# Swap by swap: a nanobody against a Chitinophagaceae acylphosphatase

The target, an acylphosphatase from Chitinophagaceae: MPTQEWTISGRVQGVFYRASARQKAETLGLTGWVKNLPDGSVRLRATGPDGALAAMEAWCKVGPPGARVTEMQAQMLPEEQFDGFQIIR

The starting nanobody, numbered sequentially rather than by an antibody scheme: QVQLQESGGGLVQAGGSLRLSCAASGRTYSISAVGWFRKAPGKEREFVAAIILSSGITYYADSVKGRFAFSRDNAKNTVYLQMNSLKPEDTAVYYCVALGGSLYYSGRDYEDEYWGQGTQVTVSS

Predicted structure:
């Protein structure tokens, strides 16, 4: 199954973006992780079917109600396996 | 570190009201936002509402807009979620979540999530 990474910029920290992202990823059956970066962005890496990854990408552009996404970068990565979906540091 | 204690849950008839409380203790000066998530049986946990403490700005899930409202008591380090016009689909365990933590030099680093143990809300038809 493919692995994809997103880096999301804007007002995305301090608004429960990571908790909401974990909820959405779990709903979609994705494994991976999400974390805050020091520059104020959020990075998310997920492995799953193409349909689930597309749905996750669409969600990432919006985020939870308090988020304001201004930019998102996406890249495909070599397949990586994860144990569930976790918030990491 | 921050500890959270929810209260105010219970059994209520459809159309009724409840007020949830989230009391914070510990390093409360570092808390920047408080929110509520809920988990119903057989469903995923979902975002309900959040308040940004510095600005007072609130955010709500579409399913609760106009029915739920924040208030707070700064002297008690407590936020409240007033839940009006309750529906059976609002039945869930409600979790208070706080964002906090940081280095000495303000929030340039990671913020941690602190979760309460949850309070049950049951809305009967």
């Amino acid at each position: 199954m493919p692995t994809q990474e997103w880096t999301i910029s804007g007002r995305v920290q301090g608004v429960f973006y990571r908790a909401s992202a974990r909820q959405k990823a779990e709903t979609l059956g994705l494994t991976g992780w999400v974390k805050n970066l020091p520059d104020g962005s959020v990075r998310l890496r997920a492995t799953g079917p193409d349909g689930a990854l597309a749905a996750m990408e669409a969600w990432c552009k919006v985020g939870p109600p308090g988020a304001r996404v201004t930019e998102m970068q996406a890249q495909m990565l070599p397949e990586e396996q994860f144990d569930g979906f976790q918030i990491i540091r | 570190q921050v500890q959270l204690q929810e209260s105010g849950g219970g059994l209520v008839q459809a159309g009724g009201s409840l007020r949830l409380s989230c009391a914070a203790s510990g390093r409360t000066y570092s808390i920047s936002a408080v929110g509520w998530f809920r988990k119903a049986p057989g469903k995923e946990r979902e975002f309900v509402a959040a308040i940004i403490l510095s600005s007072g700005i609130t955010y709500y899930a579409d399913s609760v807009k106009g029915r739920f409202a924040f208030s707070r008591d700064n002297a008690k380090n407590t936020v409240y979620l007033q839940m009006n016009s309750l529906k059976p689909e609002d039945t869930a365990v409600y979790y208070c979540v706080a964002l906090g933590g940081s280095l000495y030099y303000s929030g340039r680093d990671y913020e941690d999530e602190y979760w309460g143990q949850g309070t049950q809300v049951t809305v009967s038809s």

Every structure and effect described here comes from comparing computer predictions, not from measurement.

## A50->L and D112->Y

Problem: What do A50->L in CDR2 and D112->Y in CDR3 do to the starting design, our first parent?

Solution: Predicted binding is much weaker. In the parent, A50 rests against the target's F16 and D112 forms a salt bridge with its R89. The mutant cannot be placed reliably. Leucine may crowd F16, and tyrosine gives up the negative charge, but either swap could be responsible.

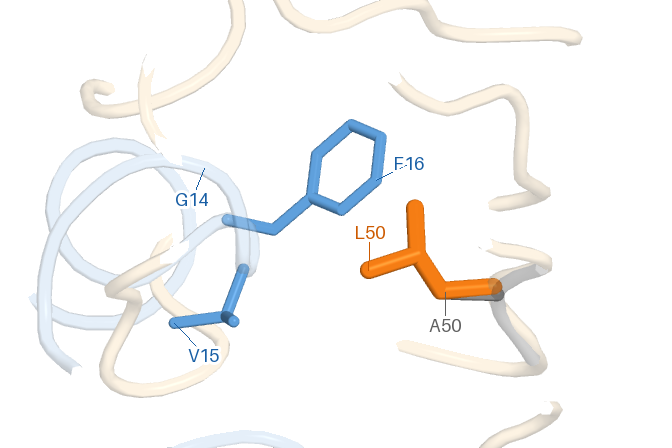
A50->L overlaid on the parent's pose near G14, V15 and F16, with the old side chain gray, the new one orange and target residues blue. These views use one predicted model apiece and draw its polar contacts as dashes; only those that persist from model to model count as bonds in the text.

## G35->R and Y110->L

Problem: How does the nanobody fare with G35->R in CDR1 and Y110->L in CDR3?

Solution: It underperforms badly in silico, with no dependable binding position. G35 only grazes the target's F16, while Y110 lies against the target's N36 and R89. A long, charged arginine may not fit beside F16, and leucine lacks tyrosine's flat ring. The two effects cannot be separated.

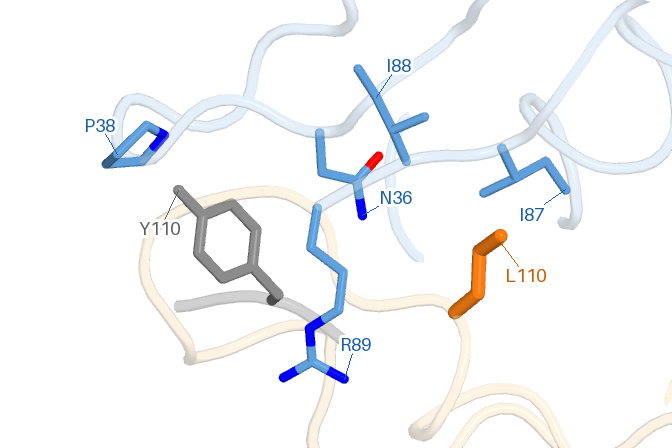
Y110->L on the parent's pose, with target N36, I87 and R89.

## Y59->V and V97->W

Problem: What if Y59->V shrinks a CDR2 side chain while V97->W enlarges one in CDR3?

Solution: The pair is predicted to be strongly deleterious. The parent's Y59 covers the target's P65 and G66, and V97 meets the target's F16. The mutant's placement is uncertain. Tryptophan may be too bulky for the space around F16, although the lost tyrosine could also matter.

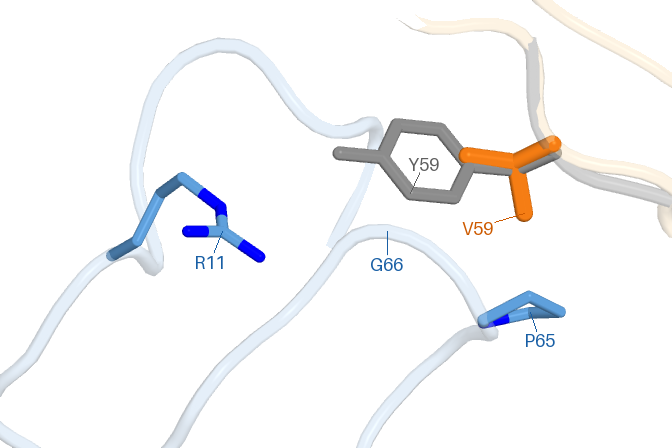
Y59->V on the parent's pose, with target R11, P65 and G66.

## R108->N

Problem: Does R108->N, which removes a positive charge from CDR3, change anything?

Solution: The swap is predicted to be neutral. R108 just brushes the target's P38, whereas N108 settles against it, and the binder's E111 gains a hydrogen bond to the target's N36. These additions bring no clear advantage, so the parent keeps its arginine.

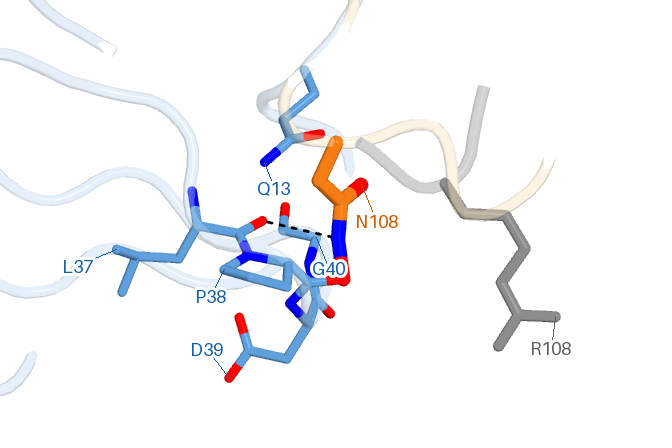
R108->N, with the parent laid onto the mutant's pose, near target Q13, L37 and P38.

## Y59->T and V97->Y

Problem: What comes of combining Y59->T in CDR2 with V97->Y in CDR3?

Solution: This mutant is predicted to bind far more weakly. No trustworthy complex emerges to show what replaces the contacts of Y59 with the target's P65 and G66, or of V97 with its F16. An aromatic ring at 97 may again be too large, but again it does not come alone.

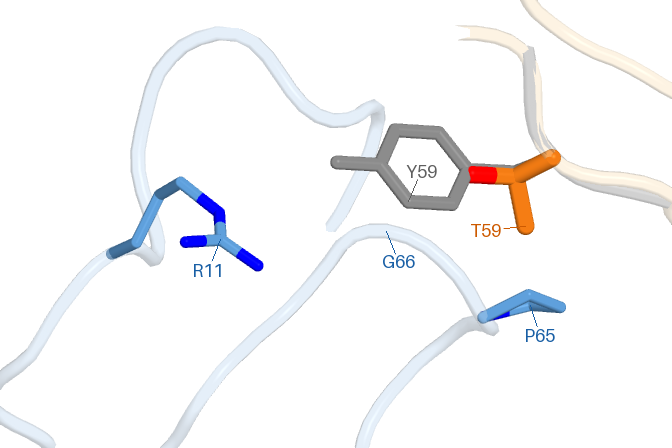
Y59->T on the parent's pose, with target R11, P65 and G66.

## G100->S

Problem: What is the effect of adding a small polar side chain to CDR3 with G100->S?

Solution: Predicted binding is much stronger, and this mutant becomes the parent. Neither glycine nor serine makes lasting contact with the target. Elsewhere, the binder's D109 comes to rest against the target's N36 and L37, while E111 loses its hydrogen bond to the backbone of the target's G14. Serine allows fewer backbone shapes than glycine and may steady the loop, but the contacts alone do not explain so large a gain.

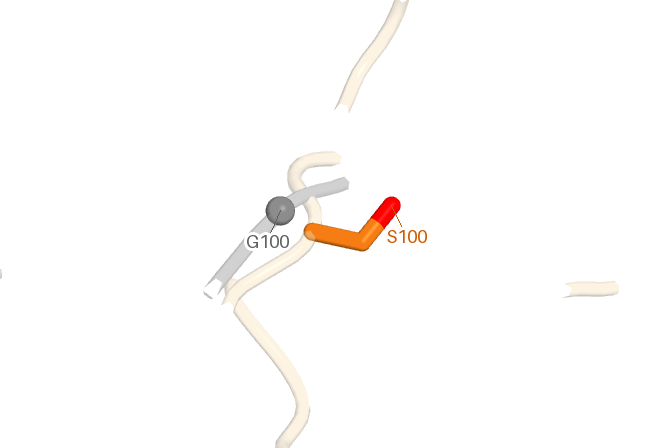
G100->S, with no target residue near enough to be drawn.

## Y104->H and D109->E

Problem: How do two CDR3 swaps, Y104->H and D109->E, compare with the new parent?

Solution: The mutant outperforms it in silico, and both swaps are carried forward. Position 104 has no consistent target contact before or after. D109 touches the target's N36, L37 and P38, while the longer E109 keeps only P38. The binder's E111 also regains a salt bridge with the target's R18, seen in the starting design. That charge pair may help, but neither swap can be credited individually.

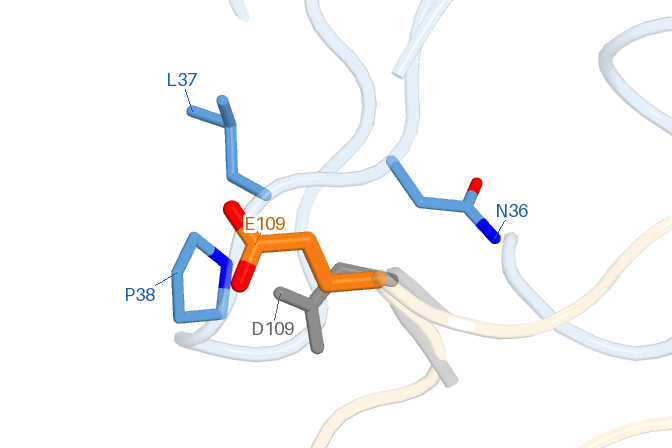
D109->E beside target N36, L37 and P38.

## L99->G and E109->Q

Problem: What follows from L99->G and E109->Q, both in CDR3?

Solution: Predicted binding weakens sharply, and the modelled complex becomes unreliable. The parent's L99 nestles against the target's G14 and F16, and E109 against its P38. Glycine removes a hydrophobic side chain entirely, while glutamine keeps glutamate's size without its charge. The first looks more disruptive, though this pair cannot establish that.

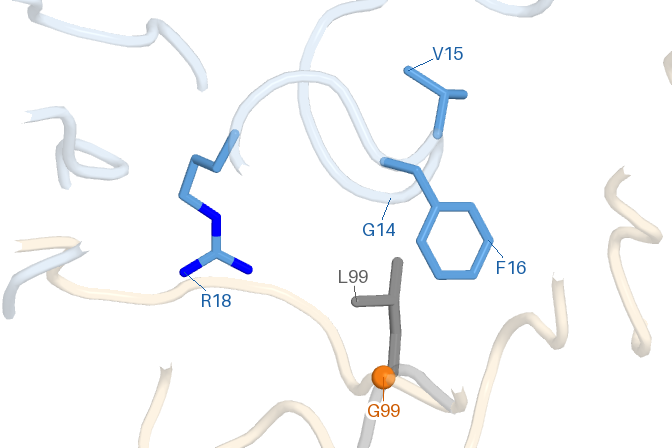
L99->G on the parent's pose, with target G14, F16 and R18.

## Y59->L and V97->W

Problem: How does V97->W in CDR3 fare alongside Y59->L in CDR2?

Solution: The combination underperforms by a wide margin in silico. With no credible placement, it is unclear whether leucine can replace tyrosine against the target's P65 and G66. Every mutant with a large ring at 97 has fared this way, which suggests crowding at the target's F16, although each also changes 59.

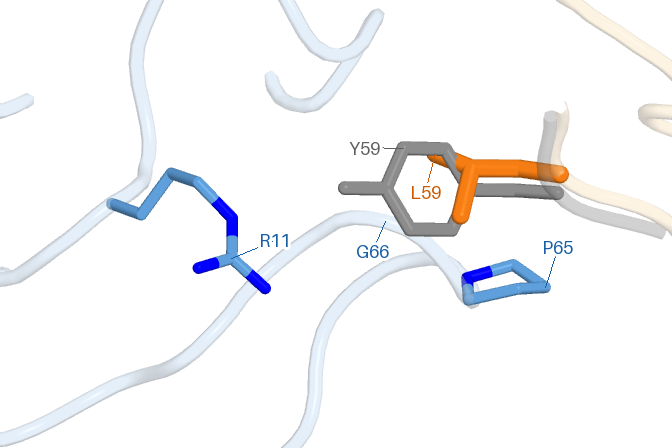
Y59->L on the parent's pose, with target R11, P65 and G66.

## I52->K

Problem: What does I52->K, a hydrophobic-to-charged swap in CDR2, do?

Solution: The mutant is predicted to bind more tightly and takes over as parent. I52 skims the target's G14, and K52 lightly touches its R11, G14 and V15. The larger changes are in CDR3. S102 gains a hydrogen bond to the target's R89, and E111 recovers its bond to the backbone of the target's G14. Meanwhile, R108 loses contact with the target's Q13 and G14, along with a backbone hydrogen bond to its N36. Lysine forms no salt bridge itself, so the benefit may be indirect.

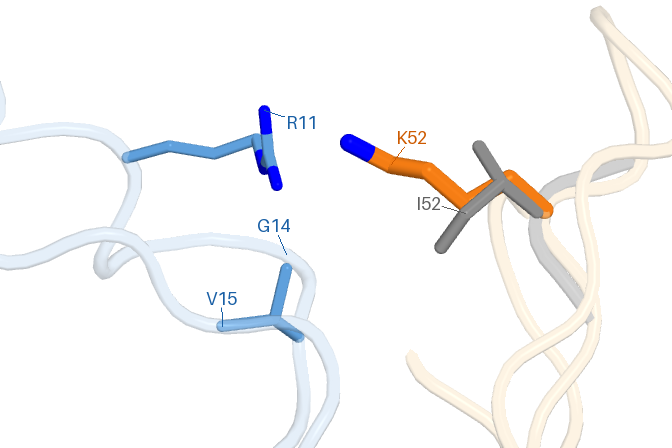
I52->K beside target R11, G14 and V15.

## D112->N and E113->A

Problem: What happens when D112->N and E113->A neutralize neighboring acids in CDR3?

Solution: Together they are predicted to be highly deleterious, leaving the nanobody's position in doubt. In the parent, D112 pairs with the target's R89, and E113 touches the target's A19 and hydrogen-bonds to its backbone. Asparagine cannot form a salt bridge, and alanine's side chain cannot accept a hydrogen bond. Either loss, or both, could account for the drop.

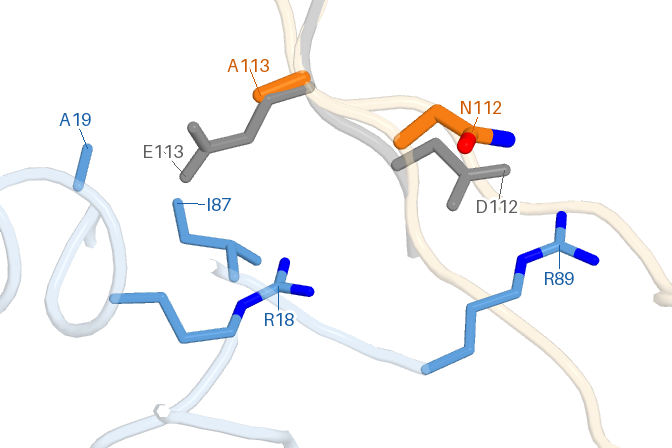
D112->N and E113->A on the parent's pose, with target R18, A19 and R89.

## G35->N

Problem: What does G35->N in CDR1 do on its own?

Solution: Predicted binding is far weaker. The parent's G35 makes only glancing contact with the target's F16, and the mutant yields no convincing complex. Together with the earlier arginine mutant, this suggests that glycine matters for the room it leaves around the target's ring.

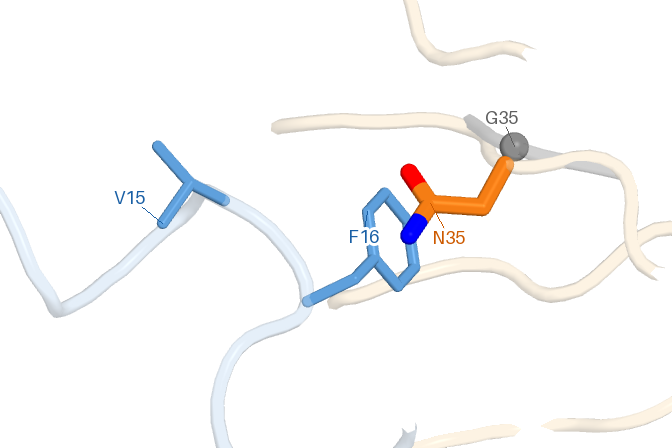
G35->N on the parent's pose, with target V15 and F16.

## Y59->R

Problem: How does the single CDR2 swap Y59->R turn out?

Solution: This mutant is predicted to bind much more weakly. Tyrosine's contact with the target's P65 and G66 gives way to an uncertain arrangement. A long cation may suit this nonpolar patch poorly, especially with the target's R11 nearby, though no repulsion is directly shown.

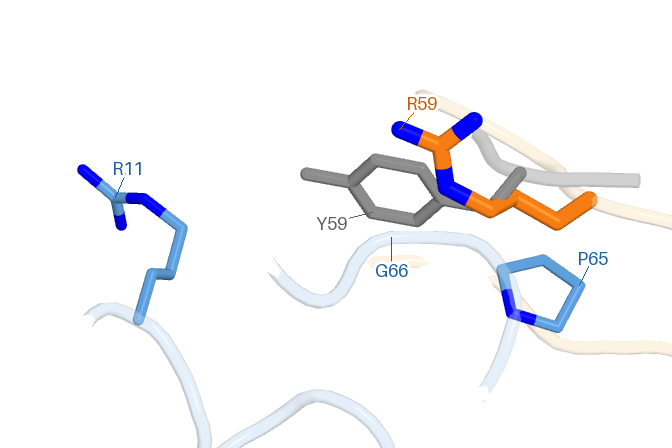
Y59->R near target R11, P65 and G66.

## Y59->A

Problem: And what about Y59->A, which trims the same side chain to a methyl group?

Solution: Predicted binding is essentially unchanged, and the parent keeps Y59. Alanine still touches the target's P65 but no longer reaches its G66. The ring therefore seems dispensable, so arginine's penalty probably comes from what it adds. This also casts more suspicion on position 97 in the earlier pairs.

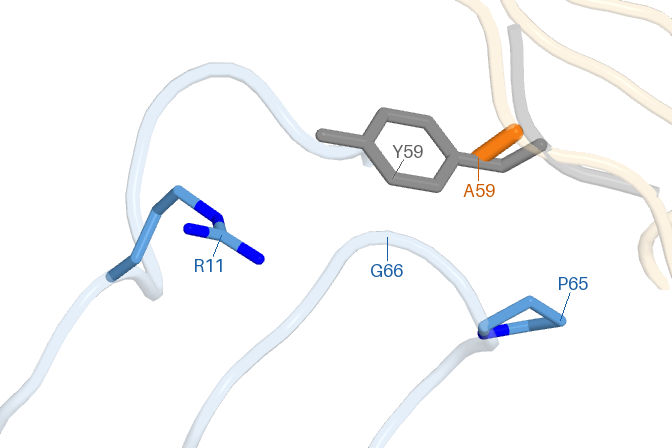
Y59->A near target R11, P65 and G66.

## L99->A

Problem: What does a similar trim, L99->A, do in CDR3?

Solution: The mutant falls far below the parent in silico and has no well-defined placement. Alanine is probably too short to reproduce leucine's contact with the target's G14 and F16. Shortening 99 is thus damaging even without the E109->Q swap that accompanied glycine.

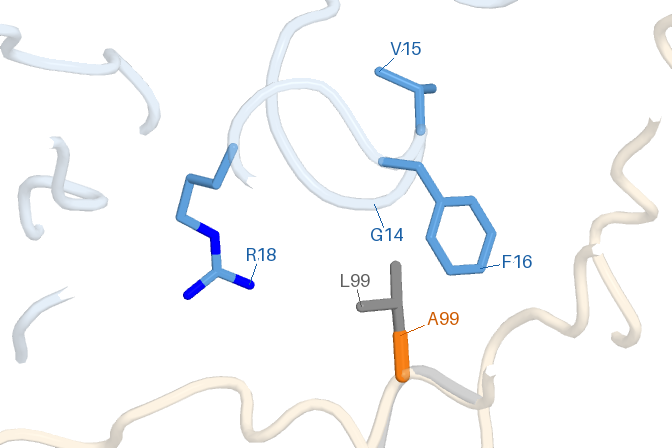
L99->A on the parent's pose, with target G14, F16 and R18.

## L99->V

Problem: How does L99->V, which keeps a branched hydrophobic side chain in CDR3, compare?

Solution: It is predicted to be severely deleterious, again without a reliable complex. Valine is one carbon shorter than leucine and branches closer to the backbone. With glycine, alanine and valine mutants all underperforming, the target's G14 and F16 appear to need leucine's reach and shape.

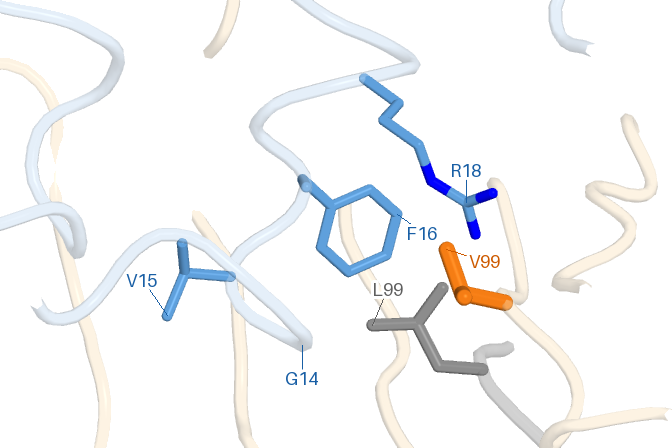
L99->V near target G14, F16 and R18.

## Y59->Q and Y110->T

Problem: What results from replacing two tyrosines, with Y59->Q in CDR2 and Y110->T in CDR3?

Solution: Predicted binding is much weaker. Q59 preserves the contacts with the target's P65 and G66, but T110 does not hold the target's R89 as tyrosine does. The binder's S102 also loses its hydrogen bond to that arginine, and framework residue R45 leaves the target's Q23. The contacts point toward position 110, though this mutant does not isolate it.

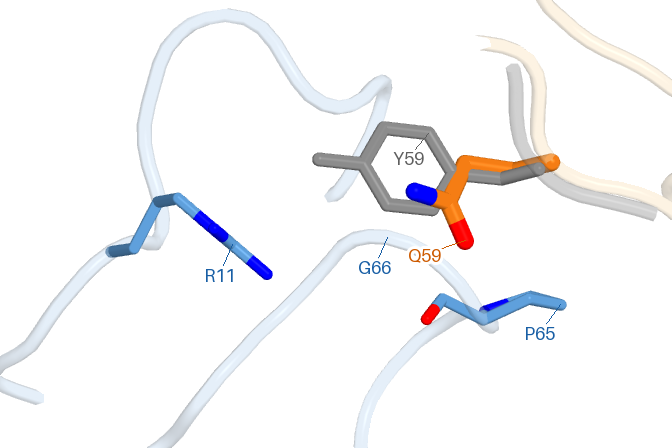
Y59->Q near target R11, P65 and G66.

## Y110->E

Problem: What is the effect of placing an acid in CDR3 with Y110->E?

Solution: The mutant underperforms markedly in silico. Y110 lies against the target's R89, but glutamate hardly reaches it, and the hydrogen bond from the binder's S102 to that arginine disappears. Opposite charge alone is evidently not enough. An aromatic face may support arginine's flat end group, an idea that also fits the leucine and threonine mutants.

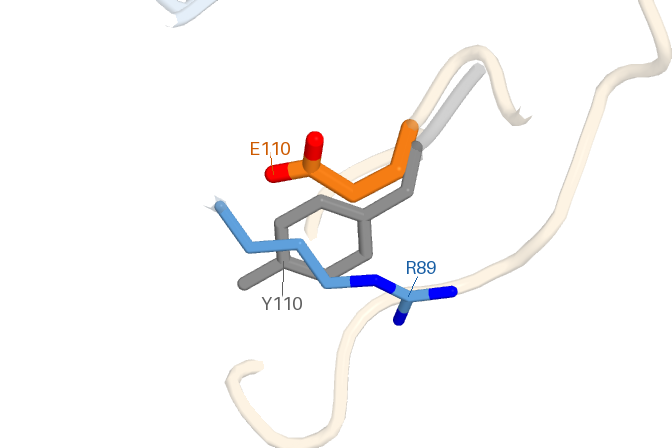
Y110->E beside target R89.

## What the target wants from a binder

The best design carries G100->S, Y104->H, D109->E and I52->K. It is predicted to bind much more tightly than the starting nanobody, with a confidently modelled interface.

Its sequence: QVQLQESGGGLVQAGGSLRLSCAASGRTYSISAVGWFRKAPGKEREFVAAIKLSSGITYYADSVKGRFAFSRDNAKNTVYLQMNSLKPEDTAVYYCVALSGSLHYSGREYEDEYWGQGTQVTVSS

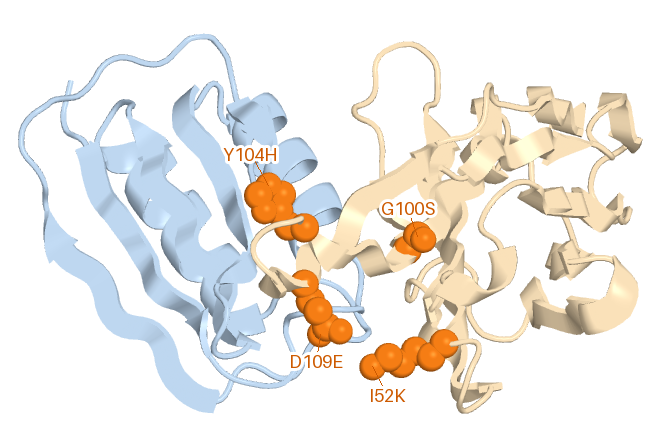
The final complex, with the target pale blue, the binder pale orange and side chains that differ from the start as orange spheres.

The predictions favor a snug hydrophobic pocket for the target's F16, built from the binder's A33, F37, F47, A50, V97 and L99. They favor leucine over shorter residues at 99, and glycine at 35. Extra bulk at 50 or 97 also looks risky, though it is only tested in paired swaps.

Around the target's arginines, the models favor acids and an aromatic ring. The binder's E111 pairs with the target's R18 and hydrogen-bonds to the backbone of its G14, while E113 bonds to the backbone of its A19. The target's R89 is held by D112's charge, S102's hydrogen bond and Y110's ring. Neutralizing 112 and 113 together, or trading that ring for an acid, is strongly disfavored.

The patch at the target's P65 and G66 is more forgiving, accepting tyrosine or alanine at binder position 59, but not arginine. The predicted gains come from the margins of the interface and beyond: serine at 100, lysine at 52, and histidine at 104 together with glutamate at 109. Overall, the predictions favor preserving the contacts around the target's F16, R18 and R89 while tuning the loops that surround them.